# A nanobody against Fe2+ transport system protein A

An arginine sits among the leucines and methionines of a helix in Fe2+ transport system protein A, from Bacillota. Its side chain offers a binder two kinds of chemistry, a nonpolar stem and a positively charged tip.

The target sequence is: MINLNNISVGKFVKVNELSASGMLRERMLALGLTRGAKIEVIRKGPSGDPTVYNIRGAMIALRNEEASLISVDE

The binder, a nanobody (VHH), starts as: QVQLQESGGGLVQAGGSLRLSCAASERLLSLVFTGWYRQAPGKEREFVATISSGGSTDYADSVKGRFTISRDNAKNTVYLQMNSLKPEDTAVYYCAAAGDGRWIIEFYWGQGTQVTVSS

Folding the sequences together gives this model.
Amino acid sequence: MINLNNISVGKFVKVNELSASGMLRERMLALGLTRGAKIEVIRKGPSGDPTVYNIRGAMIALRNEEASLISVDE
Amino acid sequence: QVQLQESGGGLVQAGGSLRLSCAASERLLSLVFTGWYRQAPGKEREFVATISSGGSTDYADSVKGRFTISRDNAKNTVYLQMNSLKPEDTAVYYCAAAGDGRWIIEFYWGQGTQVTVSS
């Protein structure tokens, strides 16, 4: 069980749990970050942050702090 | 809300060059980064190049040394100079931008411009 921010570019993972709370959690759920959702790590930003992910077919940019709140299974 | 409009696509022979342009509805310096993705028929969109608000660039390995991203901040326009084109570069090229967001940064897309490279 690893946090999403530690997954290398080009890998696919599936969402396990969200440790986010409040409005951030609600936004993550609305974007489809639910258990079993498929995520591909697309590219880190030129300065290393934010990182672009493909979340269930949609491209989303997450900062490291946000991605660290998403646990995933490889 | 960021609107992006691409232009400059077309048909070109292998070894040729094209320059794509992307006009943004906002100042480029207000965006986290802008860049280019592409999608070949039956494939997922893939990363091509980005340029950050600070001017840092990044490229997919498959285009390094052949493609150059640049910008004109006064015109709110990002460019992709594509040299030494190959048939595998054939795709719809999309301009993309990461907007400024409080928690989750929204990702915006243009309409796409077709690039076809014939052998």

Nothing here has been assayed: all structures and effects on binding are a model's predictions. A script chooses the substitutions and makes them in the incumbent, the best design so far, against which each new design is judged. Numbering runs sequentially along each chain and follows no antibody scheme. Substituted residues always belong to the binder.

## CDR3 and its neighbouring loops

Design 1 puts threonine in place of Ile104 and histidine in place of Phe107, both in CDR3, and is predicted to be deleterious. Both positions become more polar, which may remove useful nonpolar surface. The model cannot place either this design or the starting nanobody reliably on the target, so there are no contacts to test that idea.

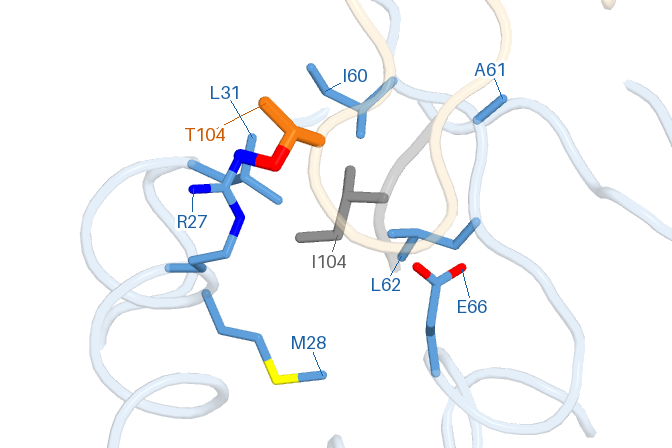
Threonine (new, orange) in place of Ile104 (old, gray), with target residues in blue, including Arg27, Met28, Leu31 and Leu62. Dashes in these pictures mark polar contacts in a single prediction; the text follows the consensus of the predictions, so the two can differ.

Design 2 has glutamate in place of Arg102, aspartate in place of Ile104 and tyrosine in place of Ile105. Predicted affinity decreases. CDR3 gives up two aliphatic side chains and becomes markedly more negative, but the docking remains uncertain and neither change can be singled out.

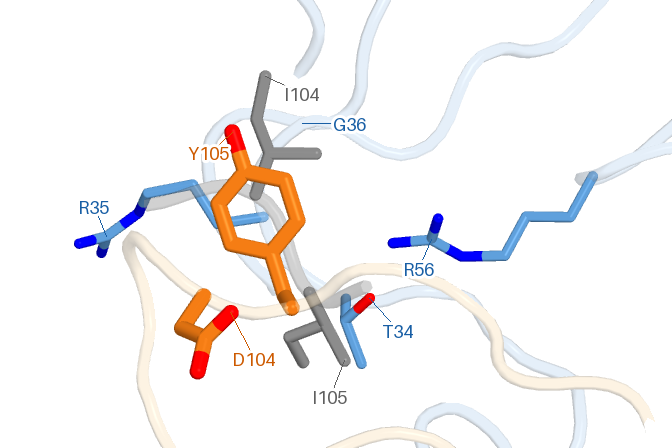
Aspartate in place of Ile104 and tyrosine in place of Ile105, with the old binder laid onto the new pose near target Thr34, Arg35, Gly36 and Arg56.

In design 3, tyrosine in place of Arg102 is predicted to be neutral. There is still no dependable pose, although the result suggests that the positive charge at this CDR3 position contributes little here. The substitution is not kept.

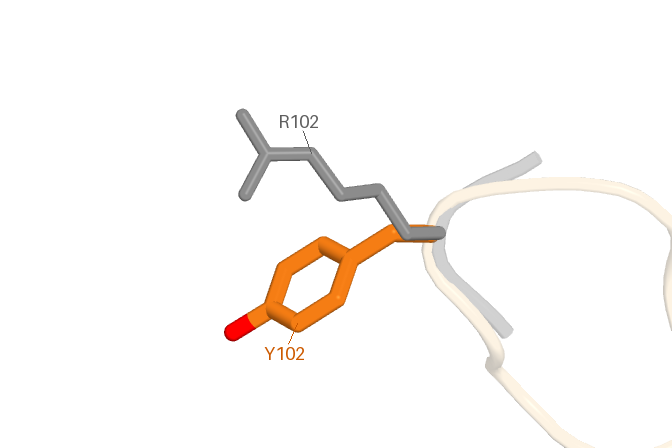
Tyrosine in place of Arg102, with no target residue near enough to be drawn.

Asparagine in place of Ile104, the only substitution in design 4, is expected to hurt. The two side chains are broadly similar in size, but an amide is costly to bury without hydrogen-bond partners. Although no contacts can be assigned, a preference for hydrocarbon at 104 is a reasonable inference.

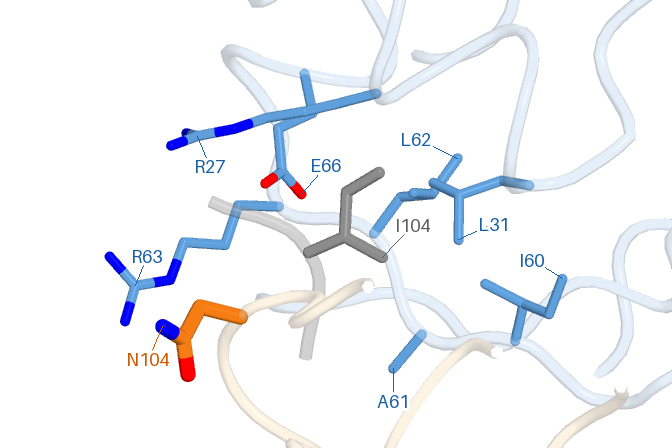
Asparagine in place of Ile104, near target Arg27, Leu31, Leu62 and Glu66.

Design 5 combines valine in place of Phe33 in CDR1, phenylalanine in place of Tyr59 in CDR2 and serine in place of Arg102 in CDR3. By the model, it is less likely to bind. It sheds an aromatic ring, a hydroxyl and a charge together, and without a settled pose their effects cannot be separated. The starting nanobody remains the incumbent.

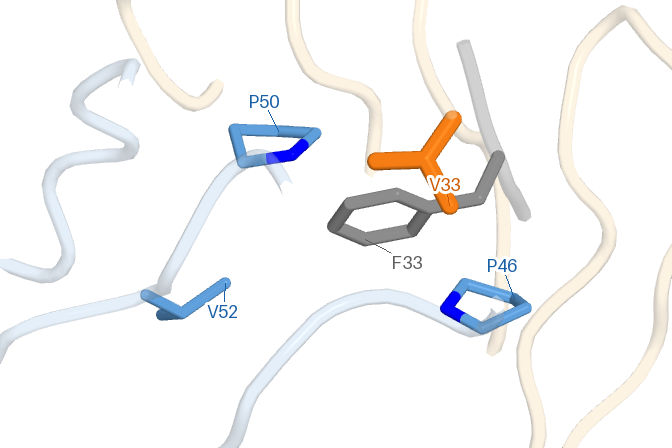
Valine in place of Phe33, beside target Pro46, Pro50 and Val52.

With methionine in place of Phe107, design 6 is predicted to be beneficial and becomes the incumbent. The complex now has a defined arrangement, in which binder Met107 rests against Val52 and Ile60 on the target's strands. Methionine is nonpolar like phenylalanine but slimmer and more flexible, so it may follow this surface better than a rigid ring.

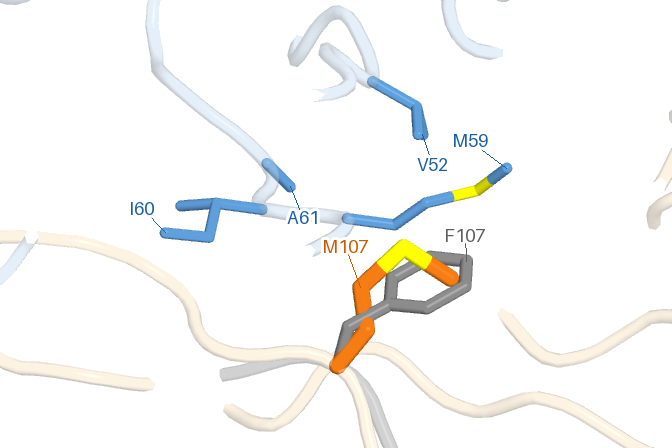
Methionine in place of Phe107, with target Val52, Met59, Ile60 and Ala61.

## Between the target's helices and strands

Design 7 introduces tyrosine in place of Trp103 and proline in place of Ile105, and predicted affinity decreases sharply. In the incumbent, binder Trp103 lies on the target's helical Met23 and Leu24. Binder Ile105 contacts target Pro50, Ala61 and Arg63, and shares a backbone hydrogen bond with Ala61. The new design cannot be docked with confidence. Proline restricts the backbone and lacks an amide hydrogen, so it could distort CDR3, but this design alone does not separate the two substitutions.

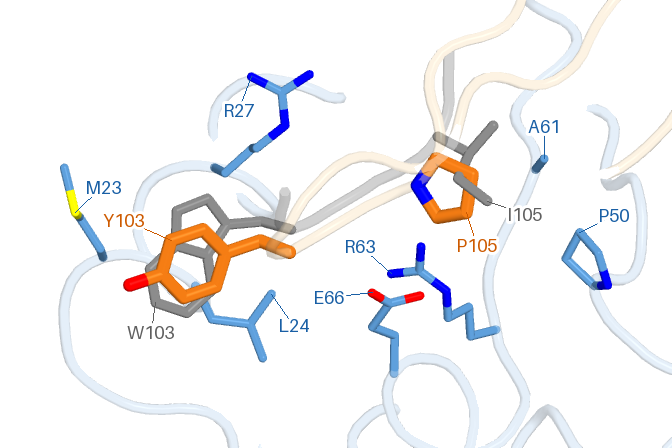
Proline in place of Ile105 and tyrosine in place of Trp103, with target Met23, Leu24, Pro50, Ala61 and Arg63.

Design 8 carries lysine in place of Arg102, leucine in place of Ile104 and leucine in place of Met107. The set is predicted to be neutral and is not carried forward. Binder Lys102 only grazes target Arg63, as the arginine does, along with Glu66. Binder Leu104 keeps the isoleucine's contacts with target Leu24, Arg27, Met28, Leu31 and Leu62, adding packing and a backbone hydrogen bond to Glu66. This largely nonpolar patch offers a reason for the earlier result with asparagine.

Binder Leu107 stays on target Val52, exchanges Ile60 for Met59 and Ala61, and forms a hydrogen bond between its backbone and that of Met59. The added hydrogen bonds bring no net predicted gain.

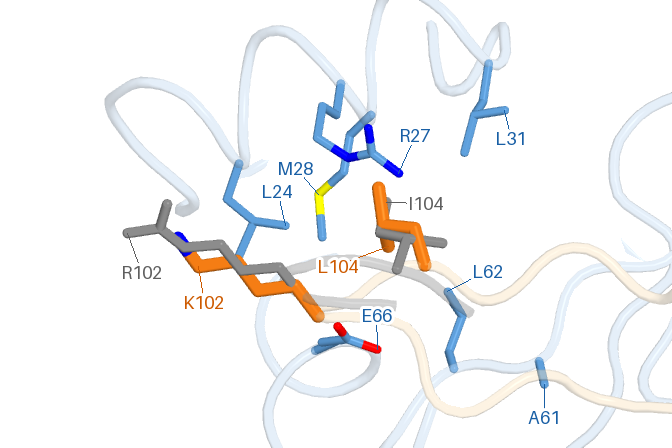
Leucine in place of Ile104 and lysine in place of Arg102, with target Leu24, Arg27, Met28, Leu31 and Glu66.

Design 9, with tryptophan in place of Asp58, glutamate in place of Gly101 and histidine in place of Ile105, is predicted to destabilize the complex severely. In the incumbent, Asp58 of CDR2 forms a salt bridge with target Arg43, and the backbone of binder Gly101 hydrogen-bonds to target Arg63. No reliable pose survives. Tryptophan cannot supply the ion pair, glutamate lacks glycine's backbone freedom, and histidine brings a polar ring to an aliphatic position. Any of these could contribute.

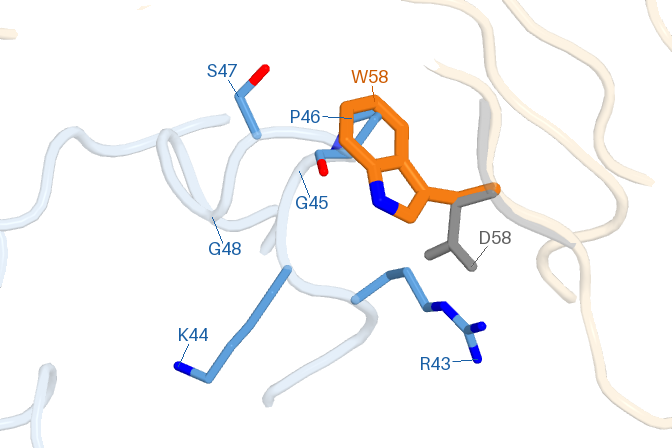
Tryptophan in place of Asp58, with the variant laid onto the earlier design's pose beside the target stretch from Arg43 to Gly48.

In design 10, tyrosine in place of Trp103, leucine in place of Ile104 and proline in place of Ile105 are together expected to hurt greatly. The original residues span the target's helix and the strand bearing Ala61, whereas their replacements cannot be located with any certainty. Adding leucine does not rescue the pair from design 7.

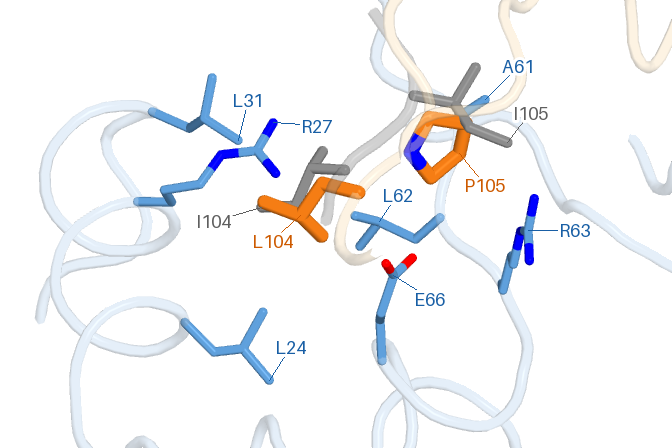
Leucine in place of Ile104 and proline in place of Ile105, near target Leu24, Arg27, Leu31, Ala61 and Arg63.

Design 11 has tyrosine in place of Trp103 and leucine in place of Ile104. Predicted affinity increases greatly, and both join Met107 in the incumbent. Binder Tyr103 contacts target Met23 and Arg27, where tryptophan meets Met23 and Leu24. Binder Leu104 keeps target Leu24, Arg27 and Met28, leaves Leu31 and Leu62, and reaches Glu66. Elsewhere, binder Phe33 gains target Ala61, while the backbone hydrogen bonds of binder Gly101 and Ile105 disappear.

A smaller ring and a differently branched neighbour may seat the loop better against the helix, though the credit belongs to the pair. Design 10 differs from this one only by Pro105, which isolates proline as the cause of its poor prediction. Since the hydrogen bond at 105 is dispensable here, proline probably acts through loop shape or lost side-chain packing.

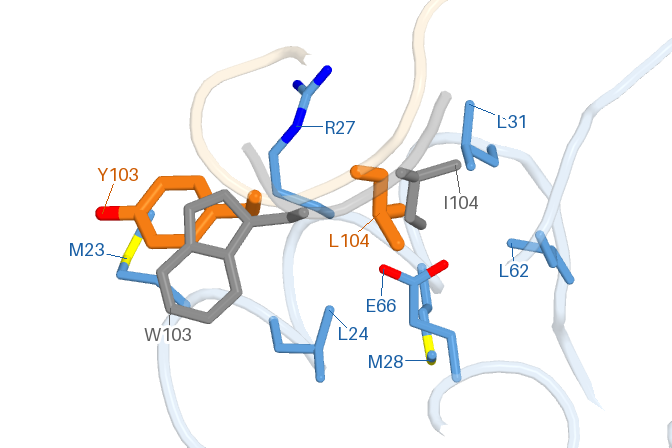
Leucine in place of Ile104 and tyrosine in place of Trp103, with target Met23, Leu24, Arg27, Met28 and Glu66.

## The strand face and the proline-bearing loop

Design 12 puts lysine in place of Asp58, glutamate in place of Tyr103 and valine in place of Met107, and is predicted to be strongly deleterious. In the incumbent, these positions respectively meet target Arg43 and Pro46, Met23 and Arg27, and the strand from Met59 to Ala61. The variant has no trustworthy placement. Lysine would be expected to repel target Arg43, but losing the ring at 103 or shortening 107 could matter as much.

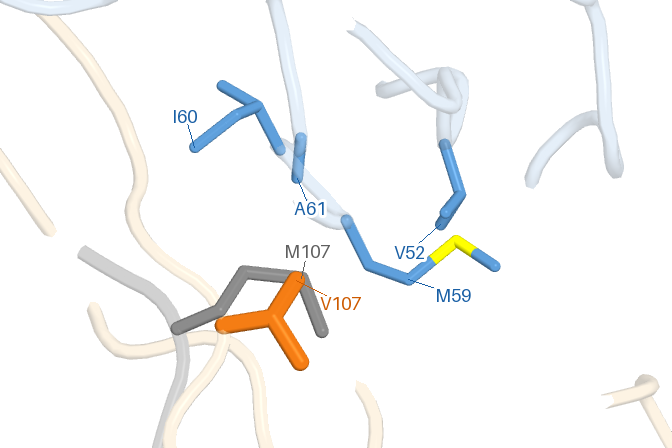
Valine in place of Met107, with target Val52, Met59, Ile60 and Ala61.

Tyrosine in place of Phe33, arginine in place of Ser56 and leucine in place of Tyr59 make design 13 far less likely to bind, by the model. In CDR2, Arg56 keeps target Pro46 and adds Ser47, and Leu59 retains the backbone hydrogen bond to target Arg43. The visible loss is in CDR1, where Phe33 covers target Pro50, Val52 and Ala61 but Tyr33 touches only Pro50. A hydroxyl may be unwelcome on that nonpolar surface, although it is not tested alone.

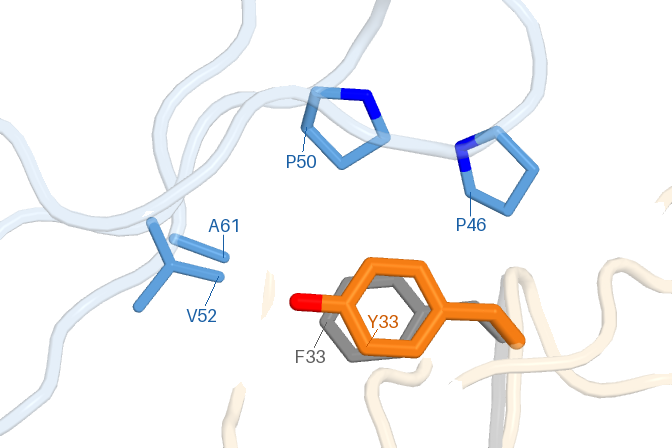
Tyrosine in place of Phe33, with target Pro46, Pro50, Val52 and Ala61.

Design 14 has only isoleucine in place of Met107, and predicted affinity decreases steeply. The contacts do not explain this, since isoleucine keeps target Met59, Ile60 and Ala61 and adds Val52. Branching next to the backbone may constrain CDR3 unfavorably. That would fit the valine of design 12 and the tolerated leucine of design 8, which branches farther out, though both come with other substitutions.

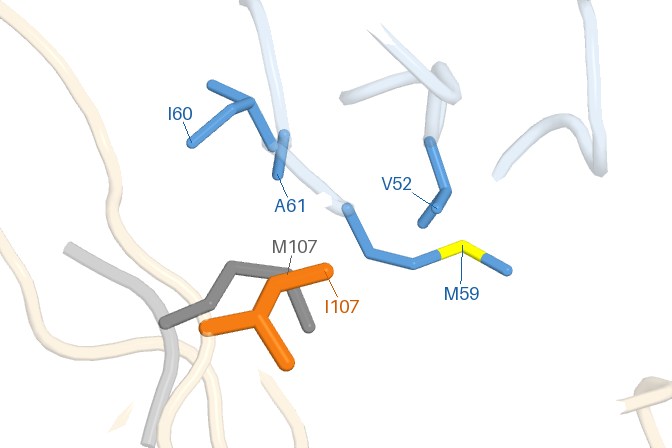
Isoleucine in place of Met107, against target Val52, Met59, Ile60 and Ala61.

## Around the target's arginines

In design 15, threonine in place of Glu106 is predicted to destabilize the complex. The CDR3 glutamate forms a salt bridge with target Arg27, whereas the shorter, uncharged threonine finds no lasting partner. Binder Tyr103 picks up target Leu24, apparently too little to offset the missing ion pair. Glutamate stays.

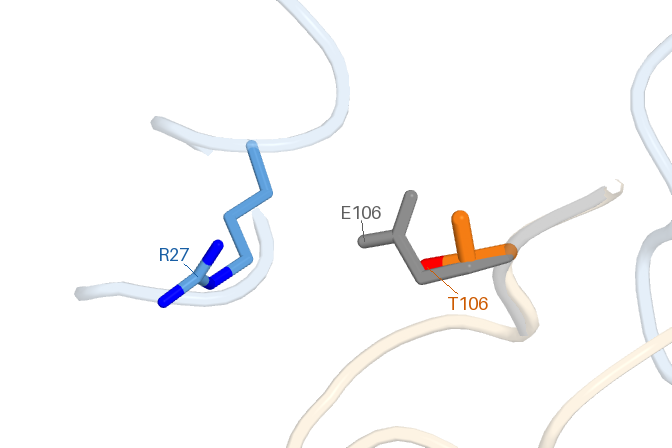
Threonine in place of Glu106, with target Arg27.

Design 16 brings alanine in place of Ser56 and asparagine in place of Tyr59 in CDR2, with lysine in place of Gly99 in CDR3. The combination is expected to help, and it becomes the incumbent. Before and after, binder position 56 lies against target Pro46, the backbone at 59 hydrogen-bonds to target Arg43, and 99 has no persistent target contact. These unchanged contacts leave the gain unexplained, and no single substitution can claim it.

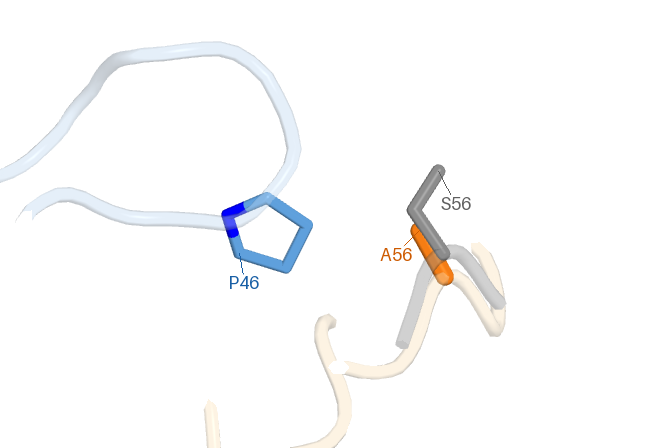
Alanine in place of Ser56, beside target Pro46.

Design 17 combines tyrosine in place of Phe33, isoleucine in place of Tyr103 and valine in place of Met107. It is predicted to be highly deleterious. The incumbent's Phe33 sits on target Pro50, Val52 and Ala61, its Tyr103 on Met23 and Arg27, and its Met107 now on Ala61 alone. The model settles on no clear arrangement for the variant. The hydroxyl at 33, the missing ring at 103 and the branching at 107 each echo earlier losses, and all are plausible causes.

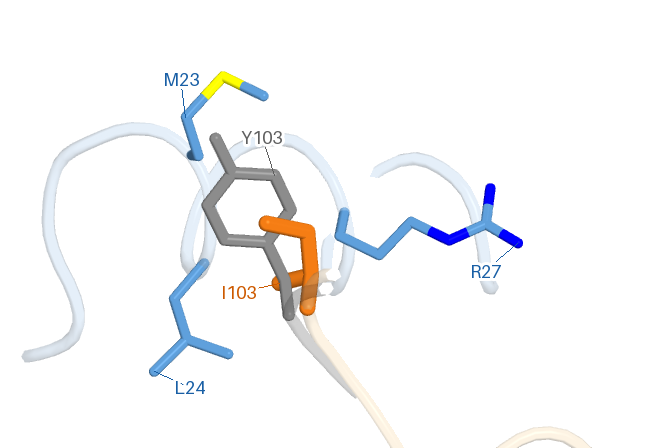
Isoleucine in place of Tyr103, with target Met23, Leu24 and Arg27.

With isoleucine in place of Thr57, tryptophan in place of Leu104 and histidine in place of Met107, design 18 is much less likely to bind, by the model. Position 57 in CDR2 stays marginal, brushing target Arg43 instead of Pro46. Binder Trp104 keeps target Leu24 and Arg27 but loses Met28, Leu31 and Glu66. Binder His107 contacts target Ile60 and Ala61 and hydrogen-bonds to Arg27 and the Ala61 backbone.

The whole nanobody also moves. Its Val32 and Phe33 leave target Pro50 and its Phe47 leaves target Arg43, while Phe33 reaches target Met59 and binder Arg45 meets target Gly57 and Ala58. Tryptophan may be too bulky for the patch that leucine occupies, although the other substitutions could also drive the shift.

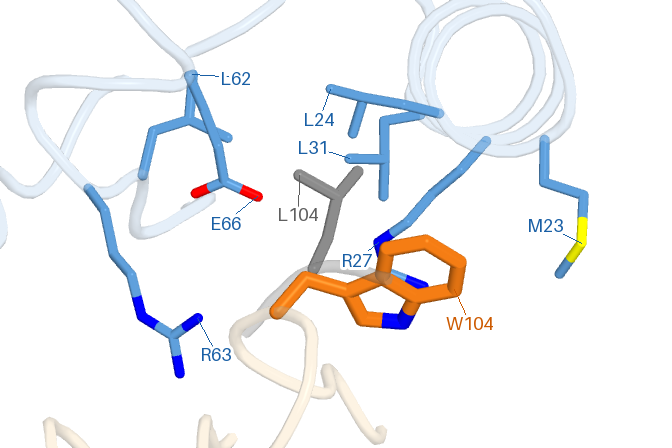
Tryptophan in place of Leu104, with target Leu24, Arg27, Leu31, Leu62 and Glu66.

## The interface as a whole

Design 16 is the best overall, with predicted binding far better than that of the start. It carries Met107 from design 6, Tyr103 and Leu104 from design 11, and its own Ala56, Asn59 and Lys99, and its interface is modelled with confidence.

Its sequence is: QVQLQESGGGLVQAGGSLRLSCAASERLLSLVFTGWYRQAPGKEREFVATISSGGATDNADSVKGRFTISRDNAKNTVYLQMNSLKPEDTAVYYCAAAKDGRYLIEMYWGQGTQVTVSS

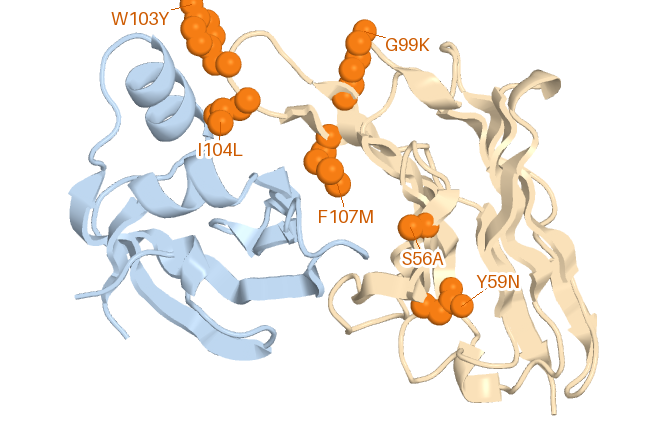
The whole final complex, with the target pale blue, the binder pale orange and the side chains that differ from the start as orange spheres.

The predictions favor a largely nonpolar CDR3 that bridges helix and strand. The preferred pair on the helix is Tyr103, against target Met23 and Arg27, and Leu104, among target Leu24, Arg27, Met28 and Leu31. Binder Ile105 covers target Pro50, Ala61 and Arg63, and a flexible Met107 meets Ala61. From CDR1, Phe33 adds a plain aromatic ring on target Pro50, Val52 and Ala61. The framework's Tyr37 and Trp109, never varied, lie against target Met59.

Around this core, the predictions favor acidic side chains facing the target's arginines. Binder Asp58 pairs with Arg43 and Asp100 with Arg63, though neither is tested alone. Glutamate is preferred to threonine at 106, even though its earlier bridge to target Arg27 is not among the final contacts.

The clearest things to avoid, by the model, are a polar amide at 104, proline at 105 and isoleucine at 107. Combined substitutions also argue, less firmly, against a bulky ring at 104, a hydroxyl on the ring at 33, and removal of the aromatic ring at 103 or the negative charge at 58.